Side-chain swaps in a minibinder against the mical2b calponin-homology domain

The target was the calponin-homology (CH) domain of the zebrafish [F-actin]-monooxygenase mical2b.

Target sequence: EVRPGRLLLWCQNQTQDYRGVNVTDLNTSWRSGLALCALIHRQRPELIDFDSLNEADCAKNNQLAFDVAEREFGIQPVTTGKEMDAERGPDKLIMVLYLSKFYE

Starting binder: SSEEEAQLAGMSPEEKSAYRLRVLIKVYKGLRANYPDVPKEDLDRKMNSALRAGKPPKEVAQILADFAFKHAERFPELVDYFREQQ

Computed backbone of the complex, before any changes:
Amino acid sequence: EVRPGRLLLWCQNQTQDYRGVNVTDLNTSWRSGLALCALIHRQRPELIDFDSLNEADCAKNNQLAFDVAEREFGIQPVTTGKEMDAERGPDKLIMVLYLSKFYE
Amino acid sequence: SSEEEAQLAGMSPEEKSAYRLRVLIKVYKGLRANYPDVPKEDLDRKMNSALRAGKPPKEVAQILADFAFKHAERFPELVDYFREQQ
């Protein structure tokens, strides 16, 4: 039996009400880095100054999130902020692999 | 998928193949780094079996992720997600 995307629903719940964040998928919605920063901020608000972030700073925002998650949660990055900012965007399977570590 | 086609627009067949291979490599490395409870030998066996069967790198990457999630057992609710994506 095929179930709805639980990871996506969880991400949407965790990032609800964050300015500039509207999670609708597991790849394109994450390009700006605000969604990753929101995910971290929801767990430990002191780790990210969310209000200071600019959604245009895609590579910087994502790299900050990767660095914080590695330092504080022990989650190893699978890609880089530069690759997230690339015109083609992040690969969906890479995002599922990475985001699943937050879900646990 | 149409999302994947948009992401790969403007690439030659060779560029698409190289991109998909890089994704497979990232998936493998990510699984080794974040899911260390999955034995390297079992992961390698699964990957090599899929490659010998002629499966493209994209499918191999999904096979590895599915295998690792099932092996870990601590994320049973996420196994259904990978099945939905196939």
């Amino acid at each position: 039996e095929v179930r709805p995307g639980r990871l996506l629903l969880w991400c949407q719940n965790q990032t609800q009400d964050y300015r500039g964040v509207n999670v609708t998928d597991l790849n394109t919605s994450w390009r700006s880095g605000l969604a990753l920063c929101a995910l971290i901020h929801r767990q430990r608000p002191e780790l990210i100054d969310f209000d200071s972030l600019n959604e245009a700073d895609c590579a910087k925002n994502n790299q900050l999130a990767f660095d914080v998650a590695e330092r504080e949660f022990g989650i190893q990055p699978v890609t880089t902020g530069k690759e997230m900012d690339a015109e083609r965007g992040p690969d969906k399977l890479i995002m599922v692999l990475y985001l699943s570590k937050f879900y646990e | 998928s149409s999302e994947e086609e948009a992401q790969l627009a403007g690439m030659s067949p060779e560029e698409k193949s190289a991109y998909r291979l890089r994704v497979l490599i990232k998936v493998y490395k990510g699984l080794r780094a974040n899911y260390p409870d999955v034995p390297k030998e079992d992961l390698d066996r699964k990957m090599n079996s899929a490659l010998r069967a002629g499966k493209p790198p994209k499918e191999v990457a999904q096979i590895l992720a599915d295998f690792a999630f099932k092996h870990a057992e601590r994320f049973p609710e996420l196994v259904d997600y990978f099945r939905e994506q196939q």

All structures, and the effect of every swap, were inferred from computed predictions rather than measured.

1. With Y19→K/N34→D, the binder was expected to bind far less tightly than the parent (the best design so far, here the starting one). In binder helix 2, Y19 had only grazed the target, while N34 had hydrogen-bonded to and packed against target Q76 and K101. The candidate had no reliable pose. Aspartate lacks asparagine's side-chain hydrogen-bond donor, a plausible cost, though neither swap was tested alone.

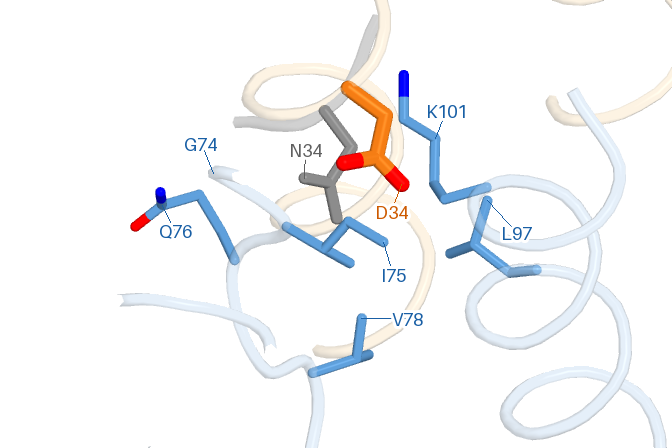
N34→D overlaid on the parent's pose near target Q76 and K101, with the old side chain gray, the new one orange and target residues blue. Each close-up shows one of several predicted models, with close polar atoms joined by dashes; the text counts only contacts that most of the models share.

2. The next candidate, Y35→I/E84→D, greatly worsened predicted binding. The binder's loop residue Y35 had rested against target L97 and K101, whereas E84 in helix 5 had only skimmed the target's N-terminal stretch. No dependable pose emerged, but isoleucine may have lacked the reach of the aromatic ring.

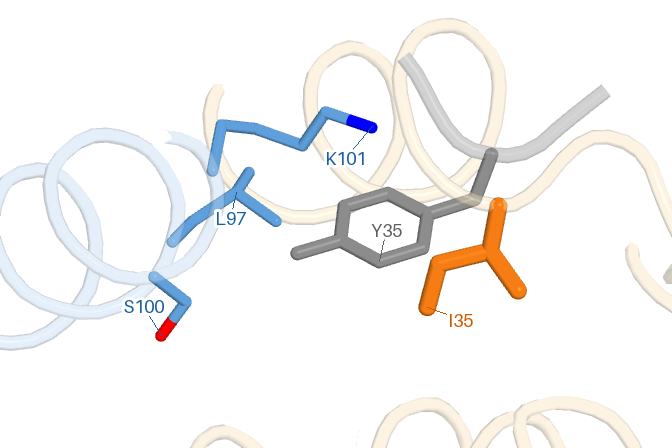
Y35→I overlaid on the parent's pose, beside target L97, S100 and K101.

3. For A33→I, computed affinity fell far below the parent's. A33, in binder helix 2, had sat against target Q76, and the candidate could not be placed with confidence. As a lone swap, it suggested that this spot had little room for a branched side chain.

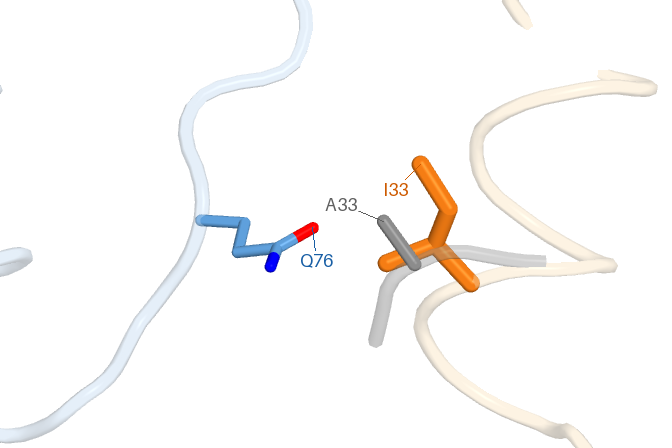
A33→I beside target Q76.

4. Of the parent and the Y19→M/Y35→V candidate, the better predicted binder was the parent, by a wide margin. The candidate's pose was uncertain. Replacing binder Y35 again removed the ring that had lain on target L97 and K101, a possible common cause, although both replacements came with a second swap.

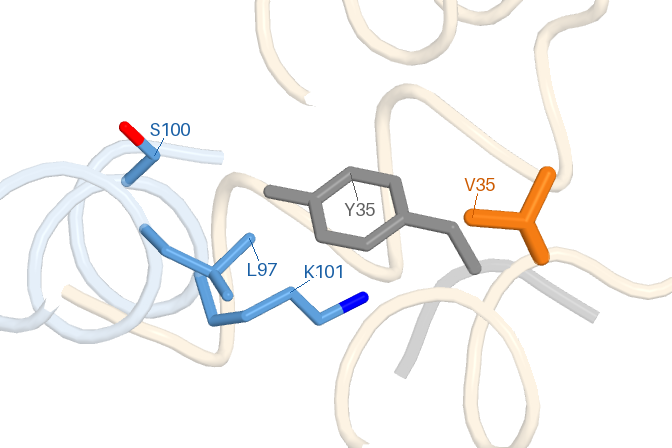
Y35→V overlaid on the parent's pose, beside target L97, S100 and K101.

5. The E3→G/N34→R swaps severely compromised modelled affinity. E3, in binder helix 1, had been near the like-charged target D25, and binder N34 had bonded to the backbone of target Q76. Without a trustworthy pose the cause stayed open: arginine may have been too long to replace that bond, or glycine may have loosened the helix.

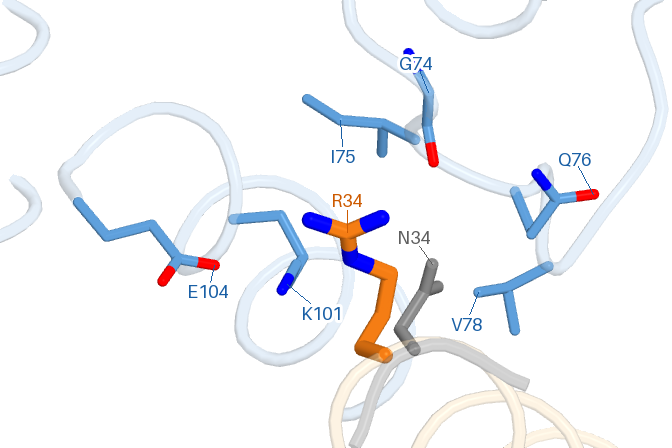
N34→R overlaid on the parent's pose, near target Q76, K101 and E104.

6. Swapped into the parent, E3→D/E77→A boosted predicted binding, and both were carried forward. Binder residue 3 left the like charge of target D25 and lightly touched target N27. In helix 5, E77 had packed against target R6 and Y103, while alanine only brushed L7 and Y103. Binder Q7 traded a hydrogen bond to target R88 for bonds to N27 and G89. Relief of either repulsion or crowding could have explained the gain.

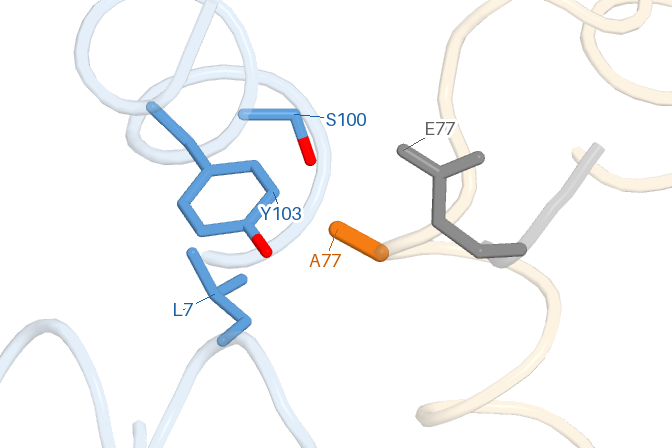
E77→A near target L7, S100 and Y103, with the old binder overlaid on the new pose.

7. With D80→E, the binder was expected to bind less tightly than the new parent. D80, in binder helix 5, had held target R6 through a salt bridge, packing and a hydrogen bond to its backbone; glutamate scarcely touched it. Since the charge was unchanged, the extra methylene probably spoiled the geometry.

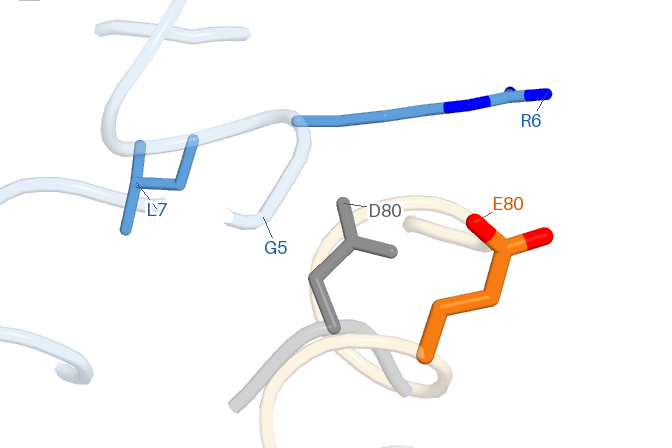
D80→E beside target G5, R6 and L7.

8. The pair F75→I/V79→A improved predicted binding and became part of the parent. The binder's loop residue 75 moved from target E104 to L97, and binder L78 replaced F69 against that same leucine. Position 79, in helix 5, had no lasting target contact before or after. Aliphatic packing around target L97 was a reasonable explanation, but the swaps were not separated.

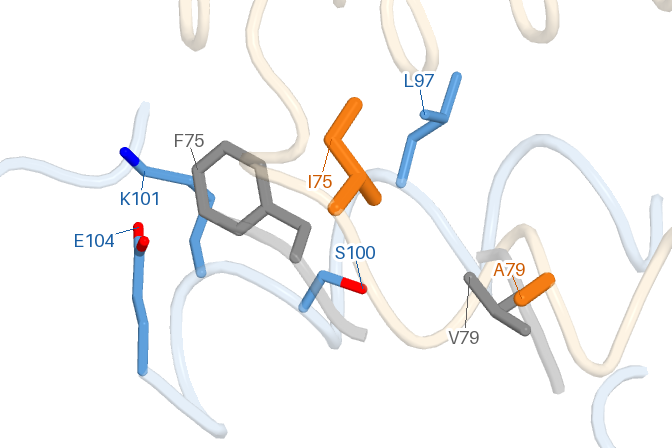
F75→I/V79→A with target L97, S100, K101 and E104.

9. For R22→K/A61→R, computed affinity roughly matched that of the parent, which was retained. In binder helix 2, residue 22 lost its salt bridge to target E87, and in helix 4, residue 61 lost a faint contact with target L93. New contacts elsewhere, including a hydrogen bond from binder Y19 to target D91, may have compensated.

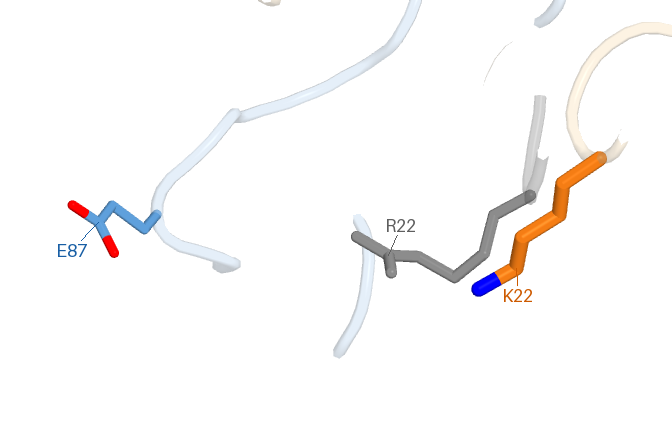
R22→K beside target E87.

10. Between the parent and the R22→Y candidate, the predictions strongly preferred the parent. Tyrosine packed against and hydrogen-bonded to target E83, but binder residues 22 and 26 both lost their salt bridges to target E87. A neutral ring seemed a poor substitute for positive charge beside this acidic patch.

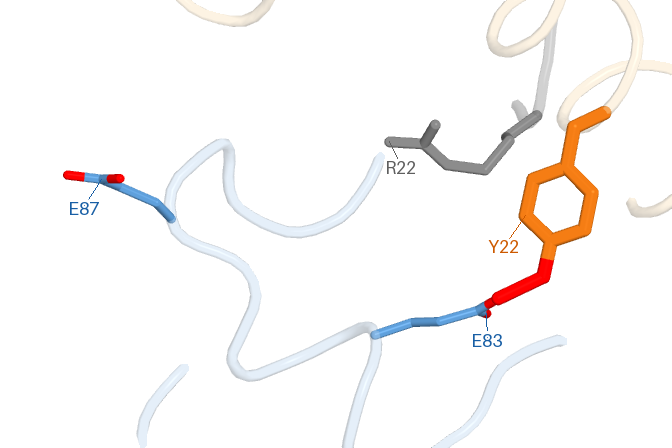
R22→Y with target E83 and E87.

11. The Q7→E/L78→A swaps sharply reduced predicted affinity. Q7, in binder helix 1, had hydrogen-bonded to target N27 and the backbone of G89 and P90; glutamate, whose side chain cannot donate such bonds, made only a main-chain bond to target R88. Binder L78 in helix 5 had covered target V96 and L97, whereas alanine hardly reached the surface. Either loss could have mattered.

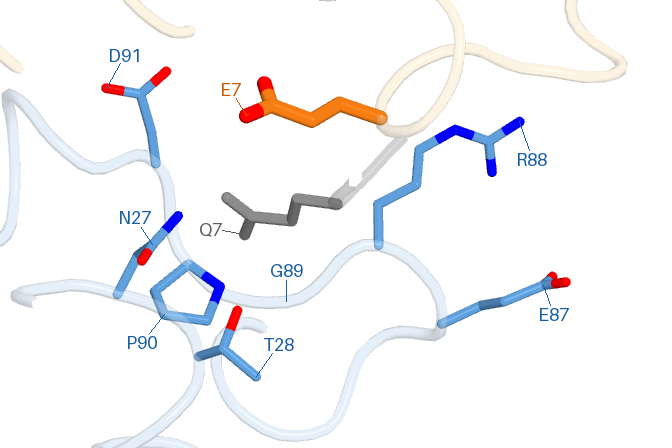
Q7→E among target N27, T28, R88, G89 and P90.

12. Introduced into the parent, R22→L badly impaired modelled binding. Leucine gave up the salt bridge to target E87 and found no stable contact in its place. Taken with the lysine and tyrosine candidates, this pointed to a preference for positive charge at binder position 22.

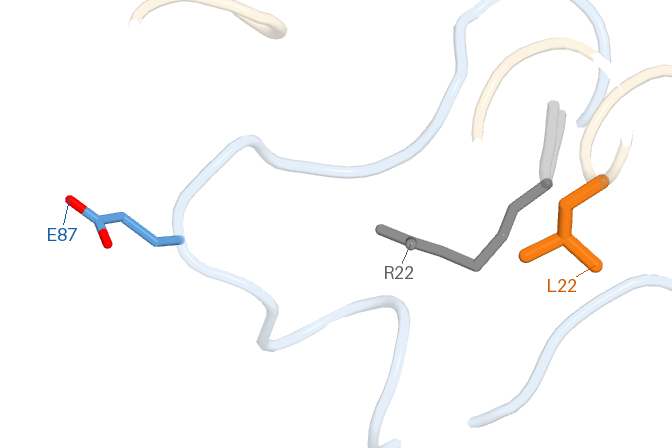
R22→L beside target E87.

13. With K29→R, the binder was expected to bind about as tightly as before, and the parent stayed. This helix 2 lysine had grazed target P77 and V78, and arginine grazed only V78. A charge-preserving swap at so marginal a contact apparently changed little.

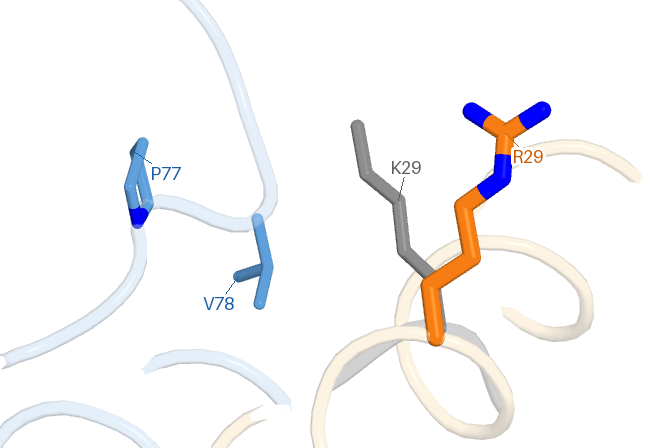
K29→R near target P77 and V78.

14. The combination A77→E/D80→I made predicted binding much worse. In binder helix 5, glutamate kept alanine's packing on target L7 and added a hydrogen bond to its backbone. Isoleucine, however, lost aspartate's hold on target G5 and the R6 backbone, merely brushing R3. Candidate 7 made position 80 a likely contributor, without clearing the swap at 77.

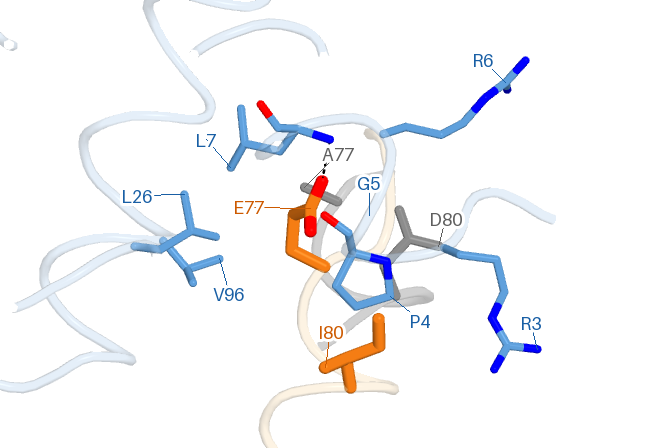
A77→E/D80→I with target R3, G5, R6 and L7.

15. For P39→D, computed affinity rose above the parent's, and the swap was kept. Neither residue at this binder loop position made steady contact with the target, so direct contacts did not explain the gain. Elsewhere, binder Y35 gained a hydrogen bond and R74 a salt bridge to target E104, and binder M11 settled against target R88, while the bridge from binder R22 to target E87 was among the losses. Removing proline may have let the loop adjust.

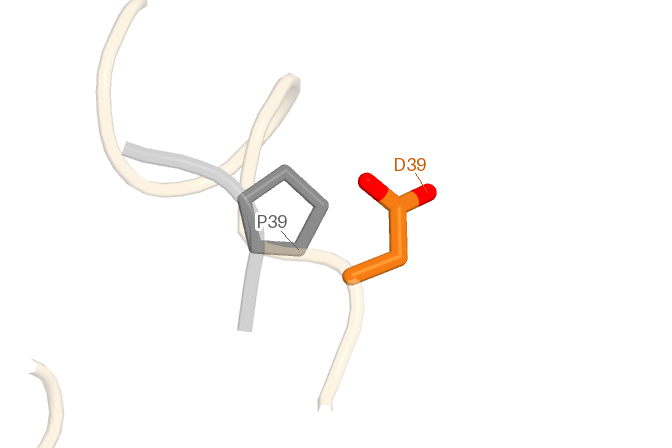
P39→D, with no target residue near enough to be drawn.

16. Of the parent and the G30→F/F82→V candidate, the parent was predicted to bind far better. In binder helix 2, phenylalanine pressed against target V78, L97, Y98 and K101, where glycine had made little contact. Yet binder L31 lost target L97, binder R74 lost target E104, and valine in helix 5 gave up F82's packing on target L93. The added ring may have displaced its neighbours, or the removed ring may have been needed.

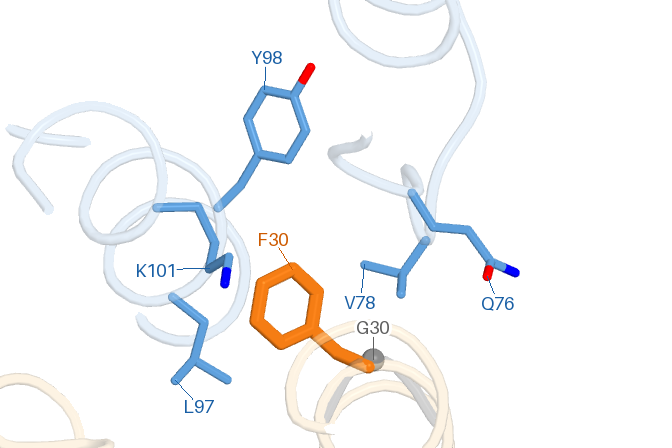
G30→F among target V78, L97, Y98 and K101.

17. The A68→L/D80→E swaps greatly weakened predicted affinity. Position 68, in binder helix 4, had no steady target contact with either residue. Glutamate at 80 lay along target V2 to G5 and bonded to the R6 backbone, but lost aspartate's salt bridge to R6. This echoed candidate 7, although the bulkier leucine may also have disturbed the binder's own packing.

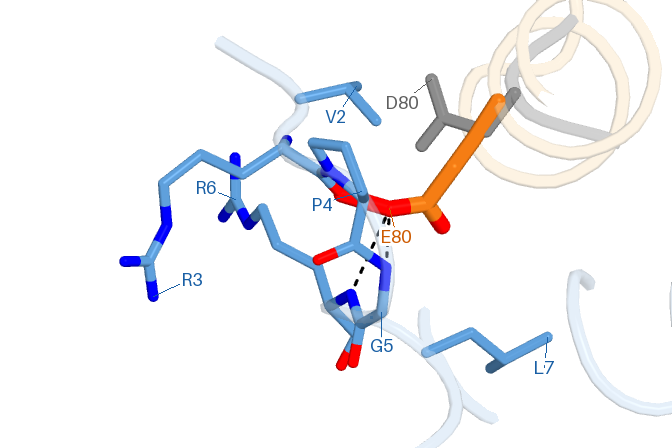
D80→E alongside target residues V2 to L7.

The best design overall was candidate 15, which carried E3→D/P39→D/F75→I/E77→A/V79→A. It was predicted to bind far better than the starting binder, with a confidently modelled interface.

Final binder: SSDEEAQLAGMSPEEKSAYRLRVLIKVYKGLRANYPDVDKEDLDRKMNSALRAGKPPKEVAQILADFAFKHAERIPALADYFREQQ

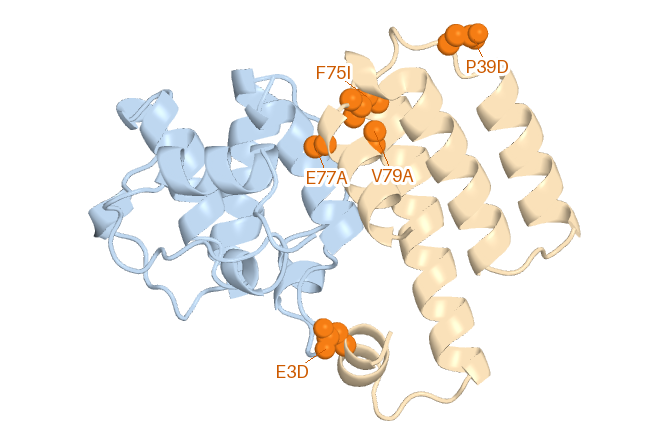
The whole final complex, with the target pale blue, the binder pale orange and side chains that differ from the start as orange spheres.

The predictions favored a hydrophobic centre, with binder V23, V27, L31, Y81 and F82 covering target L93, I94, V96 and L97. Around it, binder K26, R74, D80 and E84 formed salt bridges with target E83, E104, R6 and K92 respectively, while binder M11 and Y19 packed against target R88. Single swaps supported a small residue at binder position 33, aspartate over glutamate at 80, aspartate over proline at 39, and positive charge at 22, even though that residue's salt bridge was dispensable.

Paired swaps gave less certain support for keeping the binder's amides at 7 and 34, aromatic rings at 35 and 82, leucine at 78 and glycine at 30, and for isoleucine at 75 and alanine at 77. The predictions chiefly disfavored bulk at 33, neutral replacements at 22 and swaps that included N34, Y35 or D80. Extra contacts from a larger side chain were no assurance of better predicted binding when established ones were lost.